# Tuning a nanobody against a Dyella response regulator

Our target was a response regulator from Dyella, or possibly one domain of it: MKTVLLVDDNRDVLEVTAFMLEDAGYEVVAAHSSEQALQVASVRPDIGVVVTDLNLKQGMSGIEMGKAMHDEGLKCPMIVMSGDCEPPWEELQSWMRYLPKPFDRKTLLAAITEHA

The starting nanobody, numbered sequentially along its chain, was: DVQLVESGGGLVQPGGSLRLSCAASGFTFSDYEMGWFRQAPGKEREFIGAITPVTGSTYYAVSEKGRFTISRDNSKNTLYLQMNSLRPEDTAVYYCAASELLGVGRNFESVVDYWGQGTLVTVSS

The predicted pose of the binder on its target:
Amino acid sequence: MKTVLLVDDNRDVLEVTAFMLEDAGYEVVAAHSSEQALQVASVRPDIGVVVTDLNLKQGMSGIEMGKAMHDEGLKCPMIVMSGDCEPPWEELQSWMRYLPKPFDRKTLLAAITEHA
Amino acid sequence: DVQLVESGGGLVQPGGSLRLSCAASGFTFSDYEMGWFRQAPGKEREFIGAITPVTGSTYYAVSEKGRFTISRDNSKNTLYLQMNSLRPEDTAVYYCAASELLGVGRNFESVVDYWGQGTLVTVSS
Repeated sequence: MKTVLLVDDNRDVLEVTAFMLEDAGYEVVAAHSSEQALQVASVRPDIGVVVTDLNLKQGMSGIEMGKAMHDEGLKCPMIVMSGDCEPPWEELQSWMRYLPKPFDRKTLLAAITEHA
Repeated sequence: DVQLVESGGGLVQPGGSLRLSCAASGFTFSDYEMGWFRQAPGKEREFIGAITPVTGSTYYAVSEKGRFTISRDNSKNTLYLQMNSLRPEDTAVYYCAASELLGVGRNFESVVDYWGQGTLVTVSS
């Protein structure tokens, strides 16, 4: 069973999404900041996919965070979630997939299964 | 200095009820996921359940569903475990646990930051 590192600074959404993924059979570690997520990534080689919001209020964006994780050795797929009107195509890396908000449970789970 | 101090353990008859408390200090209680574990003599530590910090959502090990209820009072920095319909096999040391990361289900143990010292519950006729 793969571990998902879920990152979203909205604490309510973080809890709801974590339960959704756990109900689907994933092991979930959820972080509410880029700083917390980077700390987890540095000590958890079992993380098989990162699911992050693009806009994290403090620190790095989700894309910047994902690049930092990759540079430090976490070479797993990443899903970047955003409600922004225009996707940041130029910033996305080859291991990152964009998931526009709003999305339902089925769409999120399909993205994880397809990309991971 | 972080402390988790369980209390409320003791001797109780089968079919009885007991409420355990865990008083927390040294961290911002309302930011932490809190949970309960137990360890019977000669067995591995067993997850009971947990309660999330923001929505207060609870989840339980399948075997404990319906008999145990987890709650928290953020104004008192206290976590609770209400145990009903107690059985001899519930005899164990019960531990409070806290994590700043949110780890749902089986993953909660892997993210625990702090453990309490434990309180003994003995269920015997």

Every structure and every effect on binding here came from a prediction model, and none from a laboratory measurement.

## 1. E33A + N107L + E109R

In the E33A + N107L + E109R variant, predicted recognition of the target was about the same. In the binder's CDR3, Asn107 had hydrogen-bonded to target Glu27 and Val28. Leucine lay against those strand residues instead, perhaps an even trade. Binder positions 33 and 109 made no lasting contact before or after. The starting design remained the running best.

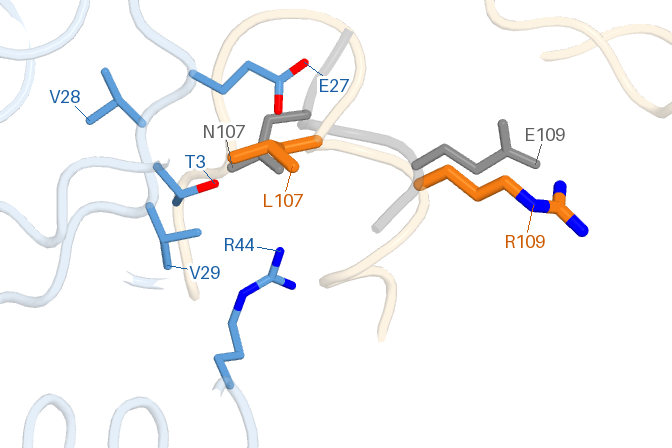
N107L and E109R near target Glu27, Val28, Val29 and Arg44, with old side chains gray, new ones orange and target residues blue. The close-ups each come from a single predicted structure, whose polar contacts are dashed; the text follows the consensus of the predictions, so the two can differ.

## 2. D31S + T52L + T55V

With D31S + T52L + T55V, the modelled bond with the target was weaker than in the running best. Asp31 in CDR1 had formed a salt bridge with target Arg11, while both CDR2 threonines had hydrogen-bonded to target Glu15. No reliable pose emerged, but removing a charge and two hydroxyls beside this charged helix may have cost too much.

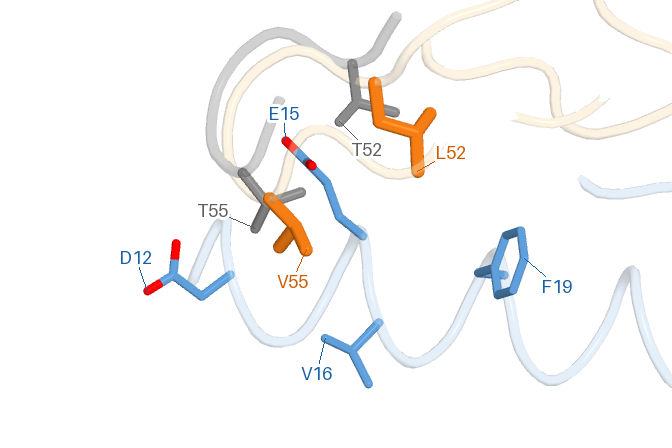
T55V and T52L beside target Asp12, Glu15, Val16 and Phe19.

## 3. E33Q + T55G + V104I

Assessed with E33Q + T55G + V104I, the binder was predicted to underperform the running best, and its position was uncertain. Glycine removed the CDR2 side chain that had met target Glu15, and may have loosened the loop. Isoleucine added bulk where binder Val104 had rested against target Ala18, Phe19 and Glu22. Position 33 had made no steady contact.

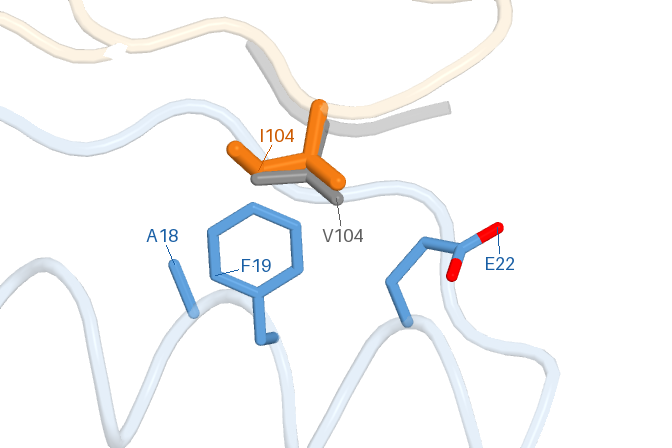
V104I beside target Ala18, Phe19 and Glu22.

## 4. T55S + L101A + N107L

Given T55S + L101A + N107L, the model expected greatly diminished binding and found no convincing pose. Leu101 in CDR3 had covered target Ala31, Gln36 and Val40, a patch that alanine was probably too small to reach. That made it a natural suspect, since serine kept the hydroxyl at binder position 55 and Leu107 had been tolerated earlier.

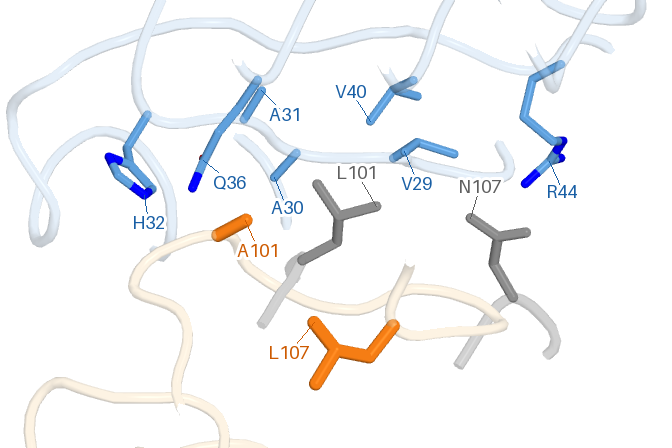
L101A and N107L with target Val29, Ala31, Gln36 and Val40.

## 5. G56Y + Y59L

Carrying G56Y + Y59L, the binder was predicted to bind far worse than the running best. In CDR2, Tyr59 had leaned on target Phe19, while Gly56 had only grazed target Glu15. Losing the aromatic pairing could have hurt, as could forcing a ring into a glycine's place, but there was no trustworthy structure to tell us.

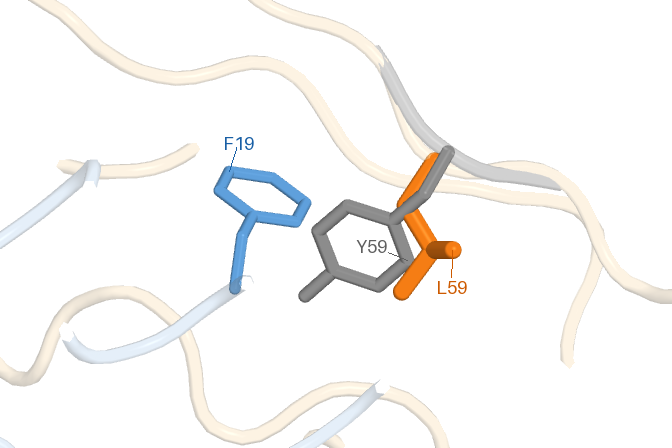
Y59L beside target Phe19, with the variant laid onto the earlier design's pose.

## 6. V54N + L102F + N107Y

In the V54N + L102F + N107Y variant, computed recognition was far poorer, with no dependable pose. Binder Leu102 had sat against target Glu15 and Ala30, pairing its backbone with that of Ala30. Rings here and at 107 may have crowded the target's strand. Meanwhile, asparagine replaced the CDR2 valine that had packed against target Asp12 and Glu15.

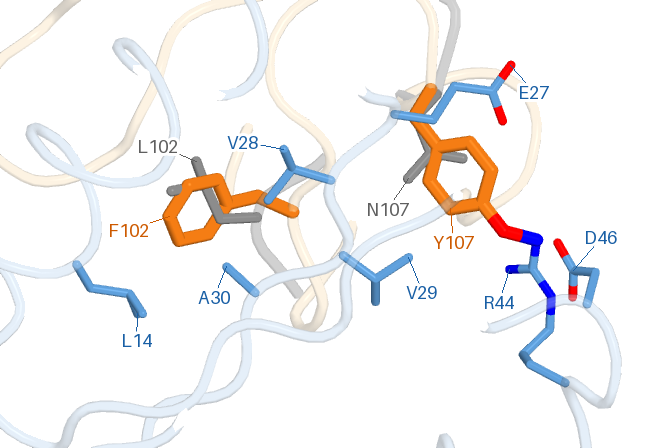
N107Y and L102F with target Leu14, Glu27, Val29 and Ala30.

## 7. L101I + S110T

With L101I + S110T, the predicted bond with the target was stronger than in the running best. In CDR3, Ser110 had merely brushed target Arg44, whereas threonine hydrogen-bonded to it. Ile101 kept leucine's contacts with target Gln36 and Val40, though not Ala31, and binder Asn107 stopped packing against target Glu27. The new hydrogen bond may have helped, or the two beta-branched side chains may have steadied the loop. Both mutations were carried forward.

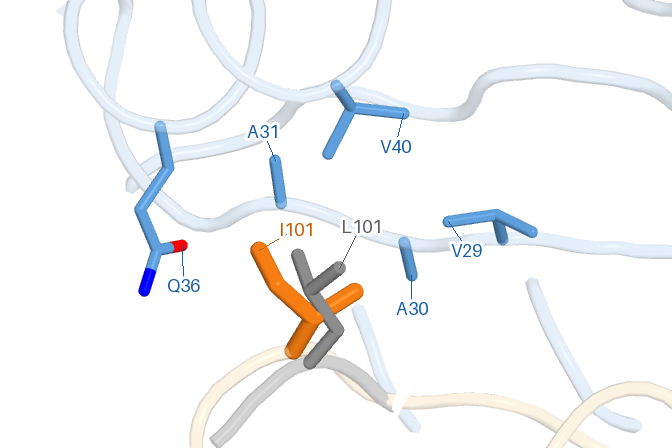
L101I beside target Ala31, Gln36 and Val40.

## 8. V54R + E100Y + V104I

Assessed with V54R + E100Y + V104I, the binder fell far below the running best in predicted binding and could not be placed reliably. Arginine at binder position 54 might seem suited to target Asp12 and Glu15, but it needs much more room than valine. Tyrosine replaced binder Glu100, which had skimmed target His32 and Gln36, and position 104 grew too. Crowding was one possible explanation.

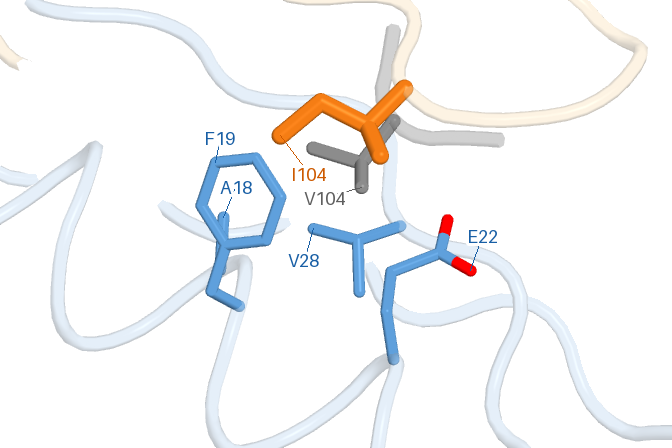
V104I with target Ala18, Phe19, Glu22 and Val28.

## 9. G103A + V104Y

Given G103A + V104Y, the model expected sharply diminished binding. This stretch of CDR3 had run close to target Val28, with Gly103 just touching it and Val104 making a backbone-to-backbone hydrogen bond. An added methyl and a large ring may have pushed the loop away, although the pose was too uncertain to show it.

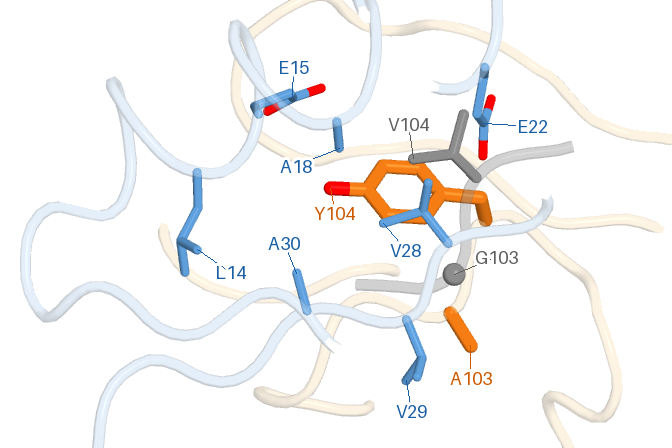
V104Y and G103A with target Ala18, Glu22 and Val28.

## 10. T55L + S57L

Carrying T55L + S57L, the binder was predicted to bind better than the running best. In CDR2, Leu55 gave up threonine's side-chain hydrogen bond to target Glu15, kept the backbone one, and extended its packing to target Asp12. Leu57 touched target Glu15 as well as Phe19, serine's former partner. Even charged residues have carbon stems to pack against, and covering them plausibly outweighed the lost bond. Both leucines were kept.

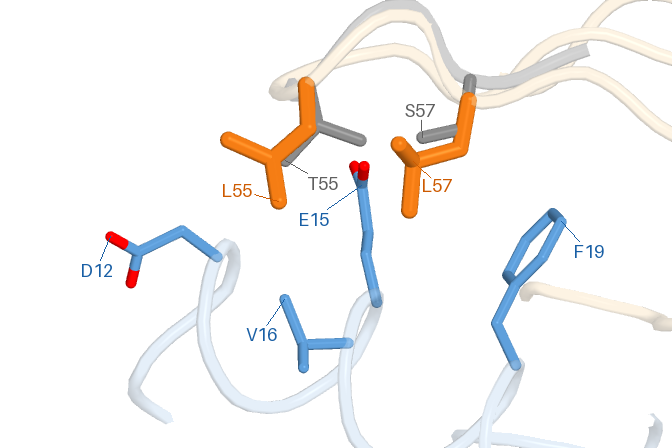
T55L and S57L beside target Asp12, Glu15, Val16 and Phe19.

## 11. V104M + N107L + D113N

In the V104M + N107L + D113N variant, predicted recognition was better. Binder Met104 kept valine's packing against target Ala18, Phe19 and Glu22 but lost the backbone bond to Val28. Leu107 exchanged hydrogen bonds to target Glu27 and Arg44 for packing along Glu27, Val28 and Val29. Position 113 made no steady contact either way.

Elsewhere, binder Pro53 and Leu102 gained packing against target Glu15 and Leu14 respectively, and the Gly105 backbone bonded to target Glu22, while Thr52 left target Phe19. Flexible methionine may have let the loops settle, though its part was not isolated. All three mutations joined the running best.

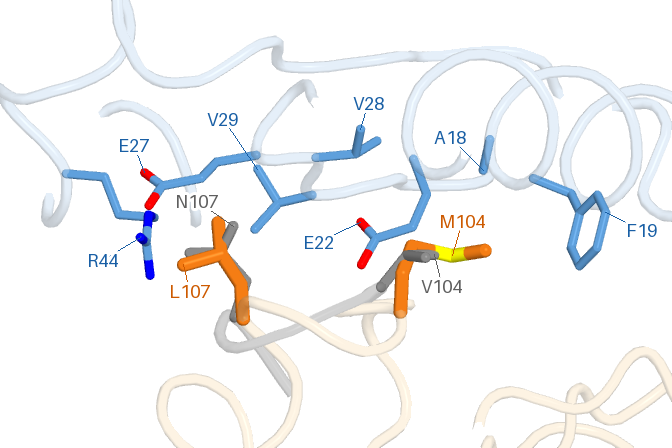
N107L and V104M with target Ala18, Phe19, Glu22, Glu27 and Val29.

## 12. M104I + L107E

With M104I + L107E, the modelled bond with the target was weaker than in the running best. Binder Glu107 gained a salt bridge to target Arg44 and a hydrogen bond to Thr3, but sat near the target's acidic Glu27 and Asp46, where repulsion may have offset those gains. Ile104 recovered the backbone bond to target Val28 but lost Ala18, and binder Pro53, Ile101 and Gly105 each lost contact too.

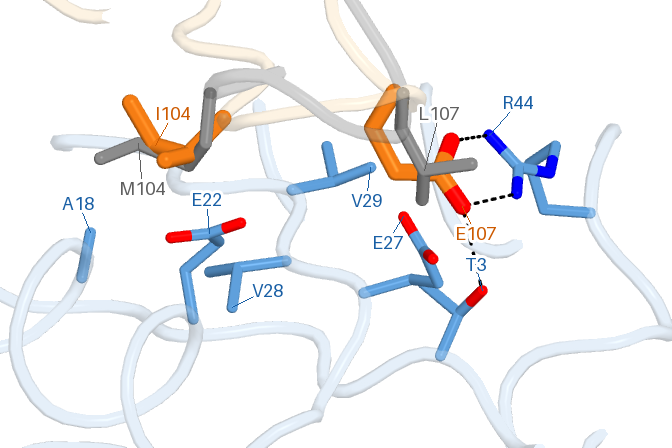
L107E and M104I with target Thr3, Ala18, Glu27 and Arg44.

## 13. L55T + M104Y + L107N

Assessed with L55T + M104Y + L107N, the binder was predicted to underperform the running best by a wide margin. The reversions at 55 and 107 restored hydrogen bonds to target Glu15, Glu27 and Arg44 at the expense of packing. Binder Tyr104 reached target Val28 but lost Phe19, and Gly105 no longer bonded to target Glu22. Extra hydrogen bonds apparently could not make up for a poorer fit.

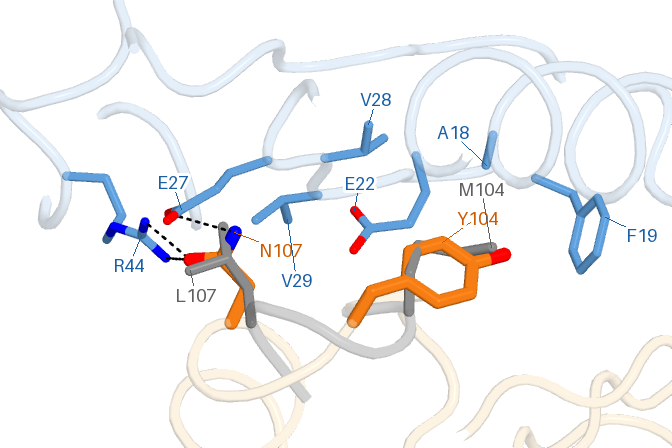
M104Y and L107N with target Phe19, Glu22, Glu27 and Arg44.

## 14. R106F + L107R

Given R106F + L107R, the model expected much weaker binding and offered no credible pose. Arg106 in CDR3 had formed a salt bridge with target Glu22 and hydrogen-bonded to the backbones of Glu22 and Tyr26. A phenylalanine side chain can do neither. Arginine at 107 also put a charge where leucine had covered the target's strand, so either mutation could have contributed.

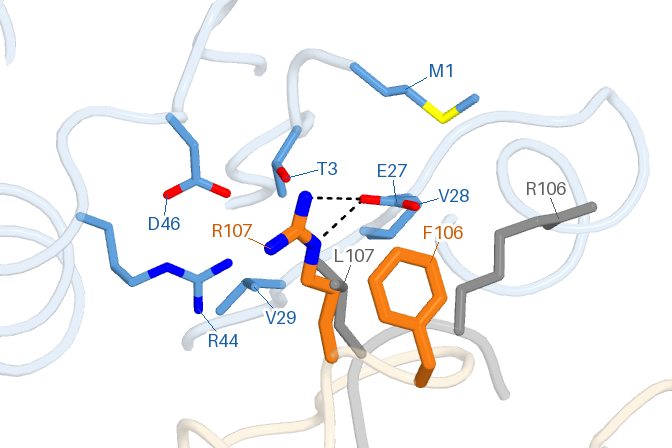
L107R and R106F with target Glu27, Val28, Val29 and Arg44.

## 15. E33A + M104I + L107E

Carrying E33A + M104I + L107E, the binder was predicted to bind worse than the running best. Position 33 in CDR1 still had no stable partner. Binder Glu107 again paired with target Arg44 while lying near Asp46. This time Ile104 kept target Ala18, but binder Pro53, Ile101 and Leu102 all lost some packing, suggesting that the cost spread beyond the mutated sites.

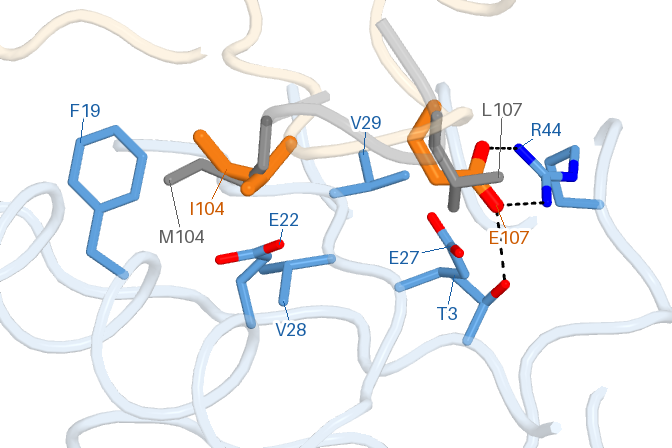
L107E and M104I with target Thr3, Phe19, Val28 and Arg44.

## 16. D31I + P53L + L102F

In the D31I + P53L + L102F variant, predicted recognition was far poorer, and the pose was unresolved. Isoleucine could not keep binder Asp31's salt bridge to target Arg11, and leucine replaced the rigid CDR2 proline beside target Glu15. Phenylalanine may have been too bulky for the space that binder Leu102 had filled among target Leu14, Glu15 and Ala30.

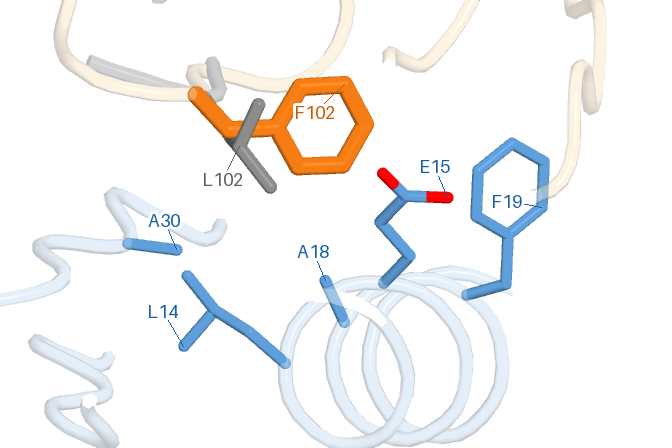
L102F among target Leu14, Glu15, Ala18, Phe19 and Ala30.

## What the predictions favored

The overall best was variant 11, predicted to bind far better than the start, with a confidently modelled interface. It carried T55L + S57L + L101I + V104M + N107L + S110T + D113N.

Its sequence was: DVQLVESGGGLVQPGGSLRLSCAASGFTFSDYEMGWFRQAPGKEREFIGAITPVLGLTYYAVSEKGRFTISRDNSKNTLYLQMNSLRPEDTAVYYCAASEILGMGRLFETVVNYWGQGTLVTVSS

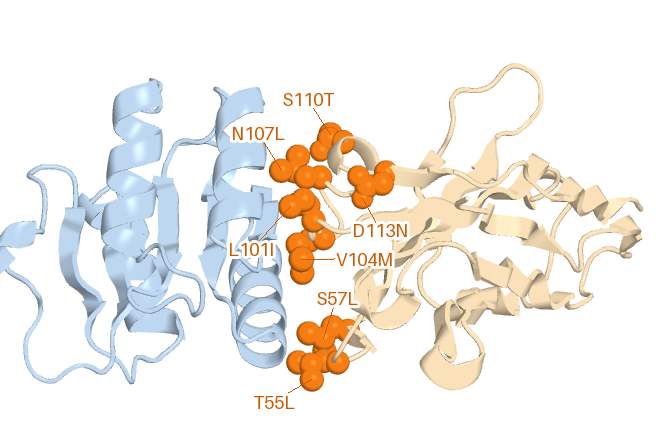
The whole final complex, with the target pale blue, the binder pale orange and side chains that differ from the start as orange spheres.

So what did this target want? Along its helix from Asp12 to Phe19, the predictions favored nonpolar cover from binder Leu55, Leu57 and Tyr59, with Thr52 and the CDR2 backbone hydrogen-bonding to target Glu15. In CDR3, they favored nonaromatic, hydrophobic side chains: Ile101 against target Gln36 and Val40, Leu102 at target Ala30, Met104 over target Ala18 and Phe19, and Leu107 along the strand. Around these sat polar anchors, with binder Asp31, Arg106 and Thr110 meeting target Arg11, Glu22 and Arg44 respectively.

Because mutations always came in groups, each preference was an inference. With that caution, the predictions argued against aromatic rings at binder positions 102 and 104, isoleucine at 104, alanine at 101, a charge at 107, and giving up Asp31, Tyr59 or Arg106.